User: My target is a PadR family transcriptional regulator from an uncultured Methanobrevibacter species, and I have a 77-residue minibinder for it.

Target: MSSKDTELNSDIVKKDKIVQYTVNGISRFLMLWIIMENGPIHGYRLMKQLDKFFENLIDVGSLRKSSASRVYPILKDMENNGLIIGEEKIQDNKKVIFYEITDAGRFLVCYIRDSYQIIRKTEQGALFADFINNEK

Starting binder: MTEEELKSLFRPIRNGDTNLSPKPVSVLRRLLAFFFNGGDDDIDFDSLSAEELIAIFNFFIYGQFFFLERLRERERQ

This is the structural model for those sequences.
Amino acid sequence: MSSKDTELNSDIVKKDKIVQYTVNGISRFLMLWIIMENGPIHGYRLMKQLDKFFENLIDVGSLRKSSASRVYPILKDMENNGLIIGEEKIQDNKKVIFYEITDAGRFLVCYIRDSYQIIRKTEQGALFADFINNEK
Amino acid sequence: MTEEELKSLFRPIRNGDTNLSPKPVSVLRRLLAFFFNGGDDDIDFDSLSAEELIAIFNFFIYGQFFFLERLRERERQ
Repeated sequence: MSSKDTELNSDIVKKDKIVQYTVNGISRFLMLWIIMENGPIHGYRLMKQLDKFFENLIDVGSLRKSSASRVYPILKDMENNGLIIGEEKIQDNKKVIFYEITDAGRFLVCYIRDSYQIIRKTEQGALFADFINNEK
Repeated sequence: MTEEELKSLFRPIRNGDTNLSPKPVSVLRRLLAFFFNGGDDDIDFDSLSAEELIAIFNFFIYGQFFFLERLRERERQ
């Protein structure tokens, strides 16, 4: 579906691809963090929290709302890489999968968090963070 | 991947060592594919050197903080 549109604007698509790769990485990090903080959690609740985080970008049309067709493959990929584990449960006579972070997933999320602290602790890093947040 | 594999990858990266063993490089490729691929135009991380993979990984990790901080600041308003 999207491949046809990609072929029409190759230069613009390359710029859009860089933005898409960046948003993809941030989204996957945020999904892991949401699962770590709120697990056991099912996919629908995860999608709602992810959309709420990005609501300003969604409102202006820079980002699309999450959907099951986009989120479910990511959750499967997380599970295949050992970053989360899914447990099937029966709820209202339906099979529902609840996700929890694994030790590996928690370690990855915390490593990324700690990397921010390394930069933020320097005088220059703190000044730059203040600048980014419109503070002196 | 396992916590031990991630530790073996991240320790040399944090210390600035770009001379990674083959197993840590394989883990790094899997992480980058996890973060960036899954769409129509996947990146071929197998074609990149360990140094290139580490640079992309560090850019991603350190660069995203300021993007996420900016999004949170607008949310509070």

Where does the binder sit?

Advisor: On a largely helical, hydrophobic surface that includes target I26, F29, F107, L108, Y111 and Y116. The structures and binding effects I describe all come from predictions, not measurements.

User: Each round is compared with the parent sequence, the best design so far. Would F36Y+Q64S+L68F bind better or worse than the start?

Advisor: Better, by prediction, so it becomes the parent sequence. In binder helix 3, S64 trades packing on target F29 for a hydrogen bond to target Y116, which F68 also reaches. Binder Y36 still touches target Y21. The small serine may make room for the ring, though no substitution is isolated.

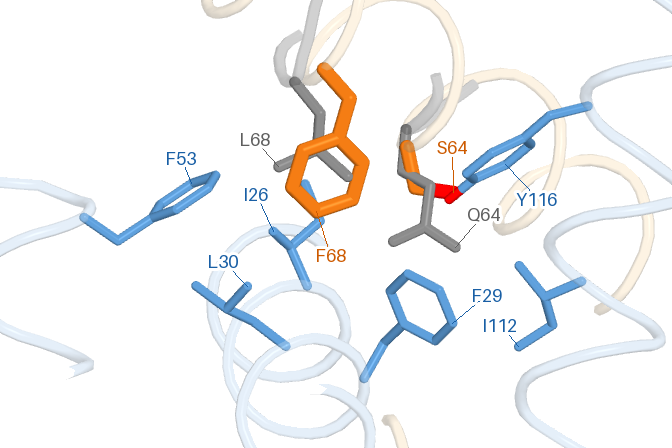
L68F and Q64S near target I26, F29 and Y116, with old side chains gray, new ones orange and target residues blue. Throughout, dashed lines are the polar contacts of just the one model drawn; the discussion ignores those that don't recur across predictions.

User: Should M1L+E3G+E73L bind worse than the parent sequence?

Advisor: Yes, far worse in the prediction. Binder L1 keeps its backbone hydrogen bond to target N81 but loses packing there and on L83. G3 gives up target D103 and F107, while L73 still meets target N133. The binder's N-terminus probably loosens.

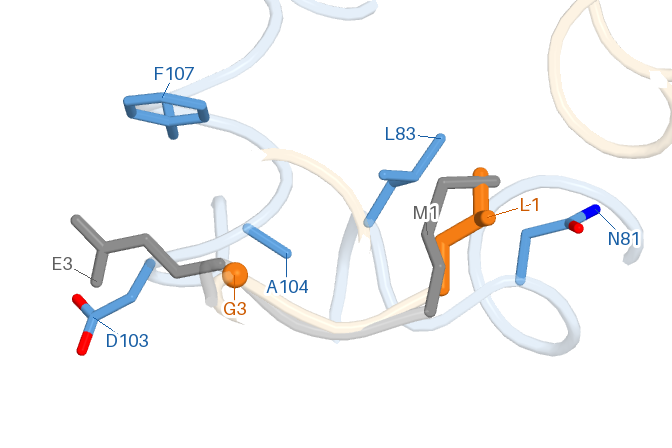
M1L and E3G beside target N81, L83, D103 and F107.

User: Suppose R72I+R76N were introduced. What would happen?

Advisor: Binding is expected to weaken. Binder position 72 sheds a repulsion with target R120, but 76 loses its salt bridge to target E135. Binder I61, S64 and F68 also leave target Y116, and these losses may outweigh the relief.

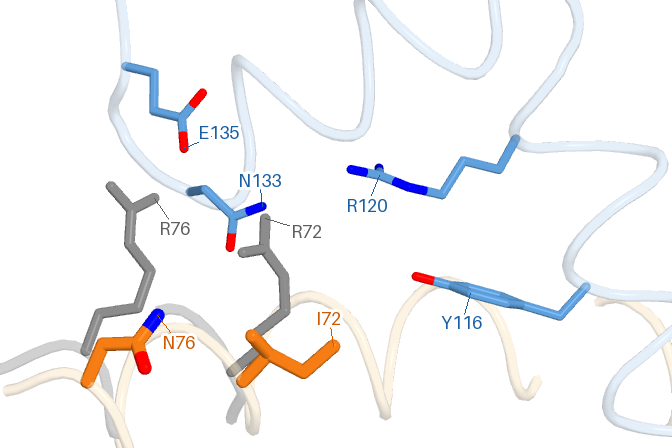
R72I and R76N with target Y116, R120 and E135.

User: For F60V+F67I, which way does binding move?

Advisor: Downward, as modelled. Binder V60 no longer reaches target G25 and I26, and I67 keeps target I26 but loses F54. The smaller, branched side chains seem to cover this patch less well than rings.

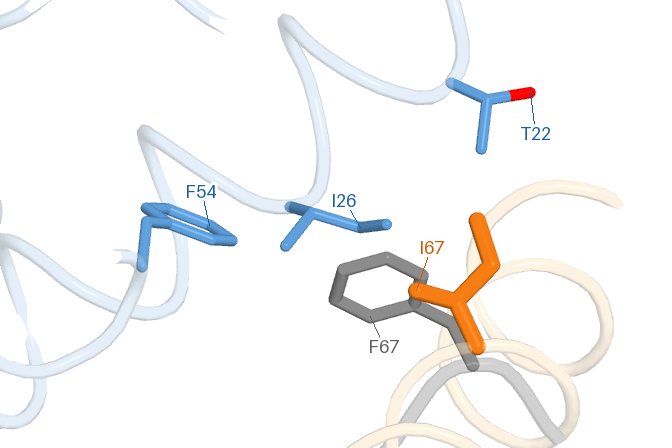
F67I beside target T22, I26 and F54.

User: Does binding get worse or better with R30V+S64E+E73Q?

Advisor: Much worse, the predictions say. Binder V30 loses the hydrogen bond to target N81, and E64 the one to target Y116, while Q73 stays on target N133. E64 also puts a charge against hydrophobic target I26 and F29, which is probably costly.

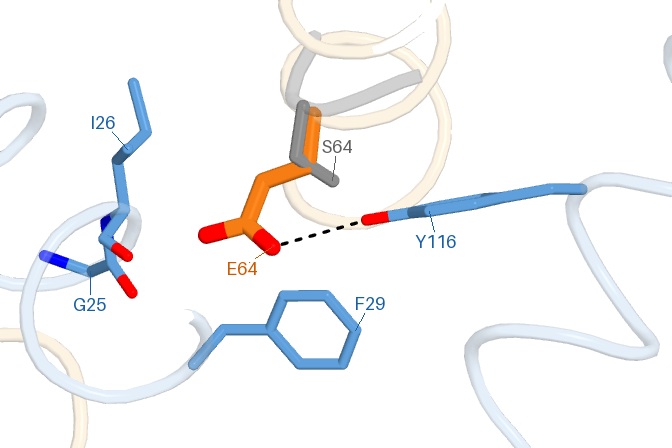
S64E among target I26, F29 and Y116.

User: Would G63R+F65Y bind better or worse?

Advisor: Better, as computed, and both substitutions enter the parent sequence. Binder R63 grazes target T22 where glycine has no lasting contact, and Y65 keeps the packing on target Y116, I119 and R120. Binder R70 gains a hydrogen bond to the target I132 backbone. Replacing glycine may also steady helix 3.

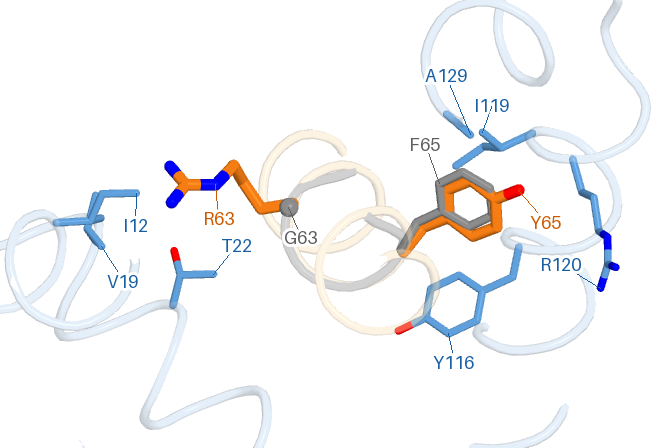
F65Y and G63R with target T22, Y116, I119 and R120.

User: Should F60N+F66M+F68K bind worse than that?

Advisor: Yes, predicted binding is far worse, with no reliable placement of the binder. The original rings cover target G25, the I119 region and the patch around F29 and F53. Polar asparagine and charged lysine probably suit such surfaces poorly.

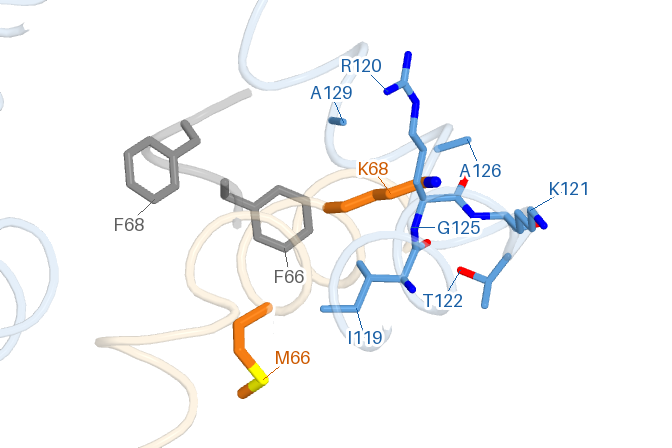
F68K and F66M overlaid on the parent's pose, with target I119, R120 and A129.

User: What would happen with Y62W+R74I?

Advisor: Little change is predicted, so the parent sequence stays. Either ring at binder position 62 rests on target I119, and neither residue at 74 holds a contact.

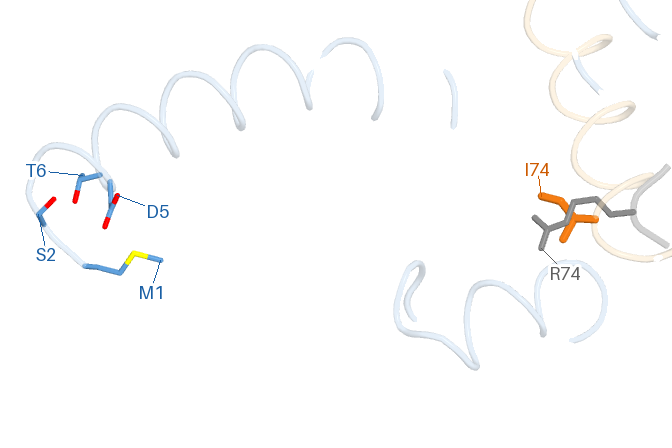
R74I with target M1, S2, D5 and T6.

User: Which direction does K7Y+F59L+Y65W take binding?

Advisor: Sharply downward, by prediction. Binder Y7 keeps target F107, position 59 stays off the interface, and W65 adds target G125 and F128. Packing slips elsewhere, including binder F34 on target L32, but the contacts don't explain so large a drop.

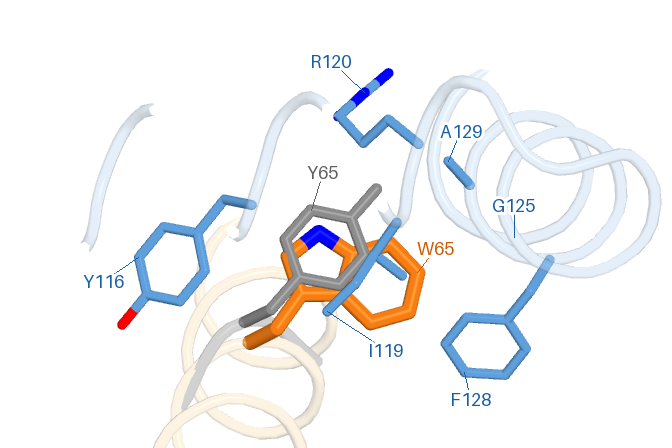
Y65W against target Y116, I119, G125 and F128.

User: Is binding worse or better with F68W+R70M?

Advisor: Worse, as modelled. Binder W68 keeps its neighbours and adds a hydrogen bond to target Y116. M70 loses the bond to the target I132 backbone, and binder F66 leaves target A129 and I132. An added hydrogen bond does not guarantee a net gain.

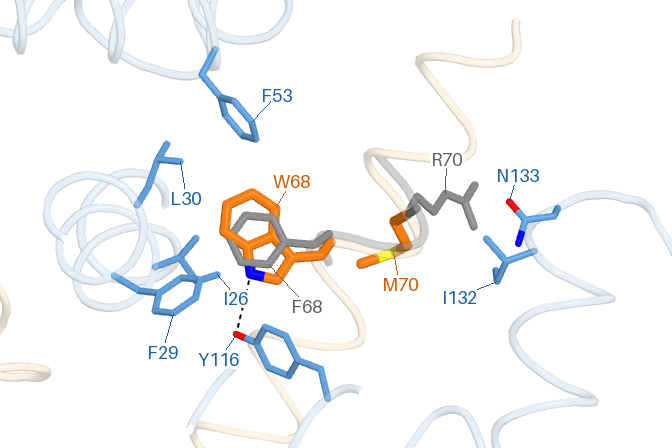
F68W and R70M with target F29, Y116 and I132.

User: Would E3K+R70A bind better or worse?

Advisor: Neither; predicted binding is about the same, and the parent sequence stands. Binder K3 keeps its packing without repelling target D103, while A70 loses the bond to target I132. That bond therefore looks dispensable, casting suspicion on W68 in the previous round, unless K3 compensates here.

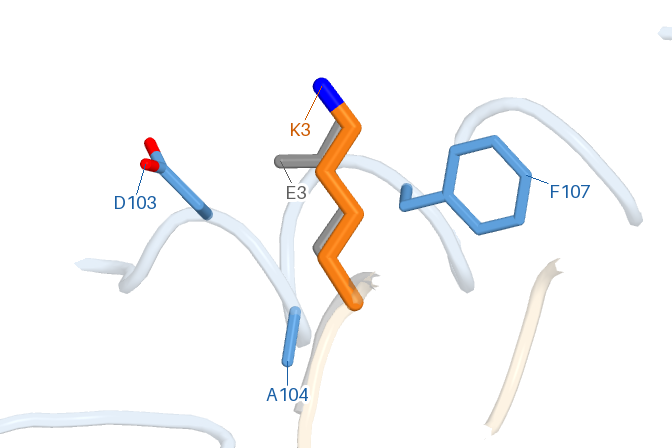
E3K beside target D103, A104 and F107.

User: Should I expect F34Q+R72D to bind worse?

Advisor: Yes, far worse, and the prediction settles on no clear pose. F34, in binder helix 2, nestles among target R28, L32, D77, M78 and L83. Aspartate at binder 72 ought to suit nearby target R120, so losing the ring is the likelier cause.

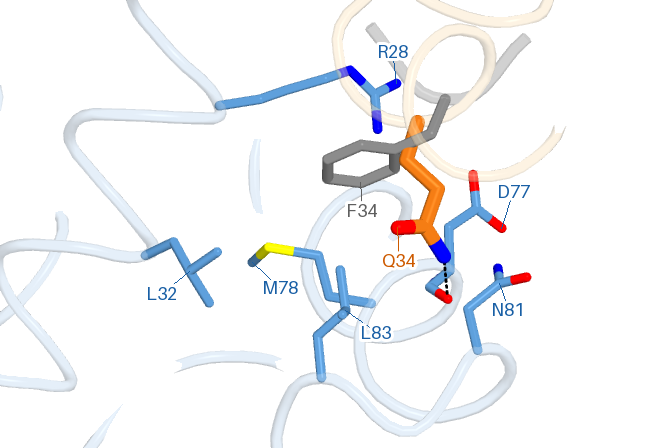
F34Q among target R28, L32, M78 and L83.

User: Suppose the binder carried M1A+F57H+R70L. What then?

Advisor: Predicted binding weakens greatly, leaving the pose uncertain. In the parent sequence, M1 lies on target N81 and L83, F57 on target Y111, and R70 bonds to target I132. Reduced hydrophobic packing at the first two may be responsible.

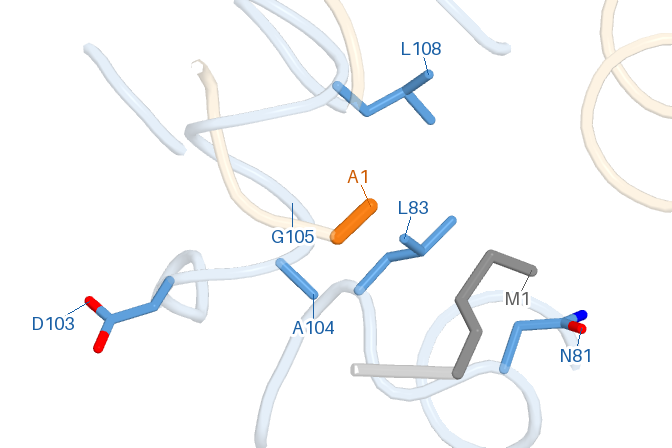
M1A overlaid on the parent's pose, near target N81, L83 and A104.

User: For F35L+E75R, what is the direction of any change?

Advisor: None is predicted, so neither substitution is kept. Binder F35 sits against target G25, F29, L108 and I112, whereas L35 only brushes that area. Binder R75 newly grazes target F53. A smaller hydrophobic residue appears tolerable at 35.

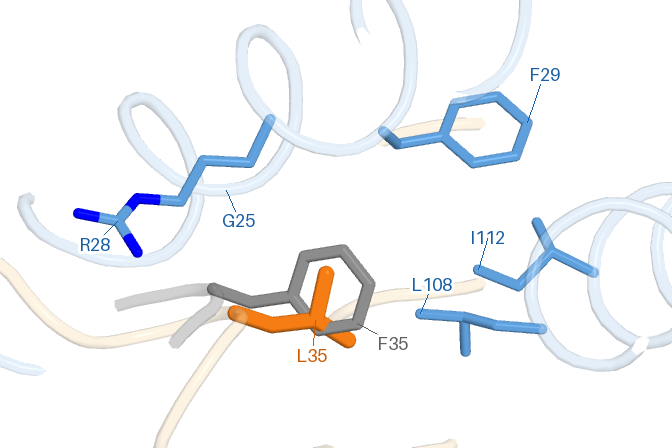
F35L with target G25, F29, L108 and I112.

User: Does I13G+D40A+E73D make binding worse or better?

Advisor: Far worse, as computed. Binder positions 13 and 40 lose faint contacts with target Y111 and Y21, and D73 sits near the like charge of target E135. Binder F10 and R14 also lose packing, suggesting that glycine unsettles helix 1.

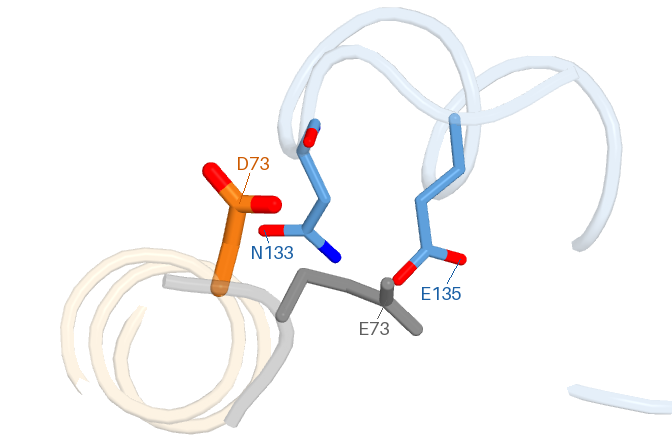
E73D beside target N133 and E135.

User: Would E3M+F35Y+D40I bind better or worse?

Advisor: Much worse by prediction, with no dependable pose. In the parent sequence, E3 touches target D103 and F107, D40 is peripheral, and F35 faces target F29 and L108. That nonpolar pocket may not accept tyrosine's hydroxyl, though binder D40 is also replaced in both this round and the previous one.

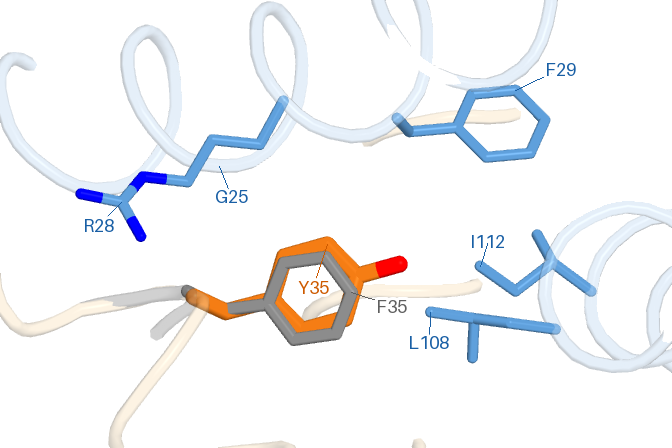
F35Y among target G25, F29, L108 and I112.

User: Should K7R+R11E+E69R bind worse than the parent sequence?

Advisor: No, it is predicted to bind better and becomes the parent sequence. Binder position 69 switches its salt bridge from target R120 to E123, R7 stays on target F107, and 11 remains out of contact. The new pairing may help, even as binder F66 loses some packing, but the three share the credit.

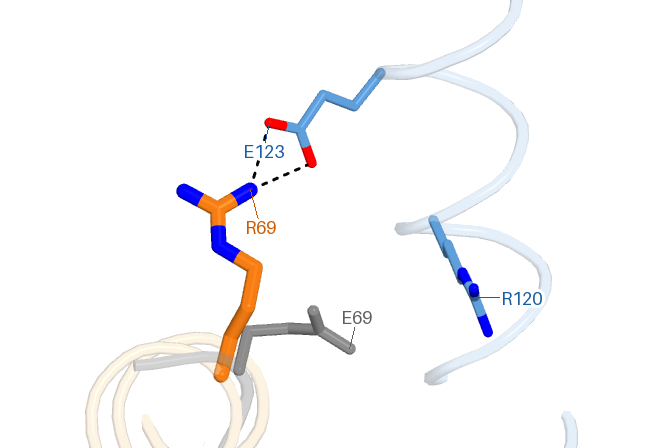
E69R with target R120 and E123.

User: What would L6V+F34Y+F57M do?

Advisor: Binding is expected to weaken severely, and no pose is trustworthy. Binder L6 normally meets target A104 and F107, and F57 meets target Y111. Both may lose packing, while a hydroxyl on binder F34 could crowd its pocket by target M78.

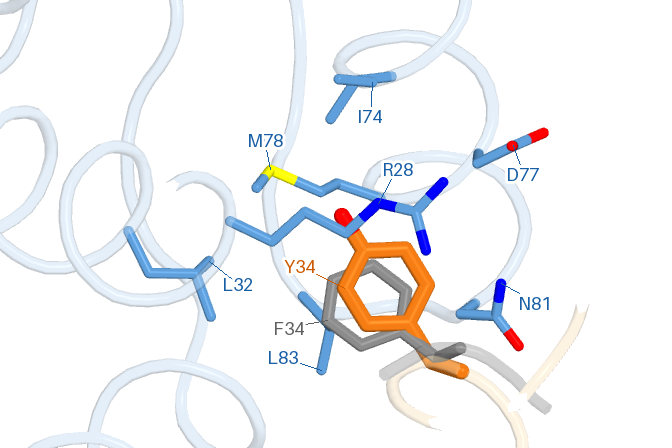
F34Y among target L32, I74, D77 and M78.

User: Which way does binding go with F35Q+N37W?

Advisor: Steeply downward in the prediction, again without a settled pose. Glutamine puts a polar group in place of binder F35's hydrophobic ring, and bulky tryptophan replaces a loop residue that only skims target N24. Either could disrupt the fit.

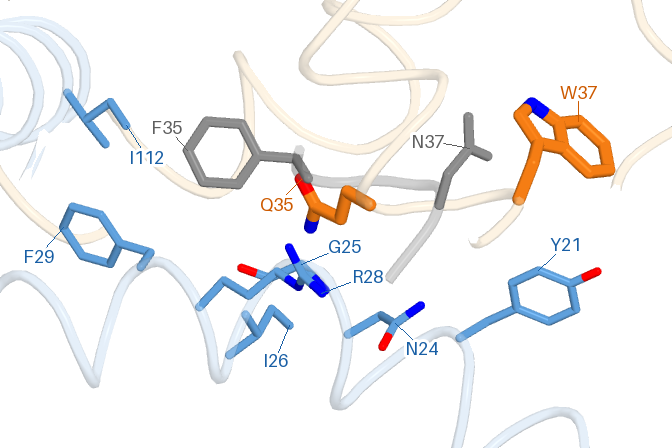
F35Q and N37W overlaid on the parent's pose, near target N24, G25 and F29.

User: Which design is best overall, and what does this target want?

Advisor: The best carries K7R+R11E+F36Y+G63R+Q64S+F65Y+L68F+E69R. It is predicted to bind far better than the start, with a confidently modelled interface.

Final binder: MTEEELRSLFEPIRNGDTNLSPKPVSVLRRLLAFFYNGGDDDIDFDSLSAEELIAIFNFFIYRSYFFFRRLRERERQ

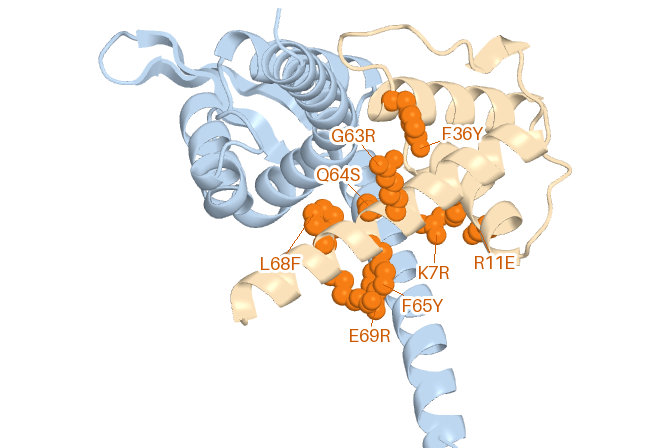
The final complex, with the target pale blue, the binder pale orange and side chains that differ from the start as orange spheres.

The predictions favor hydrophobic coverage from all three binder helices, though substitutions come in groups and individual roles are inferred. In helix 1, L6 and F10 cover target F107, with binder M1 on target L83 nearby. Helix 2 does best with phenylalanine at 34, against target L32 and M78, and a nonpolar residue at 35, either phenylalanine or leucine.

In helix 3, they favor phenylalanine at 57, 60, 67 and 68, tyrosine at 65, and a small serine at 64 that hydrogen-bonds to target Y116. Arginine fits at 63, and at 69 opposite target E123. Binder positions 62, 74 and 75 appear more forgiving.

They disfavor polar or charged replacements for the hydrophobic anchors, tyrosine at binder 34 or 35, glutamate at 64, tryptophan at 65 or 68, and new glycines in helix 1.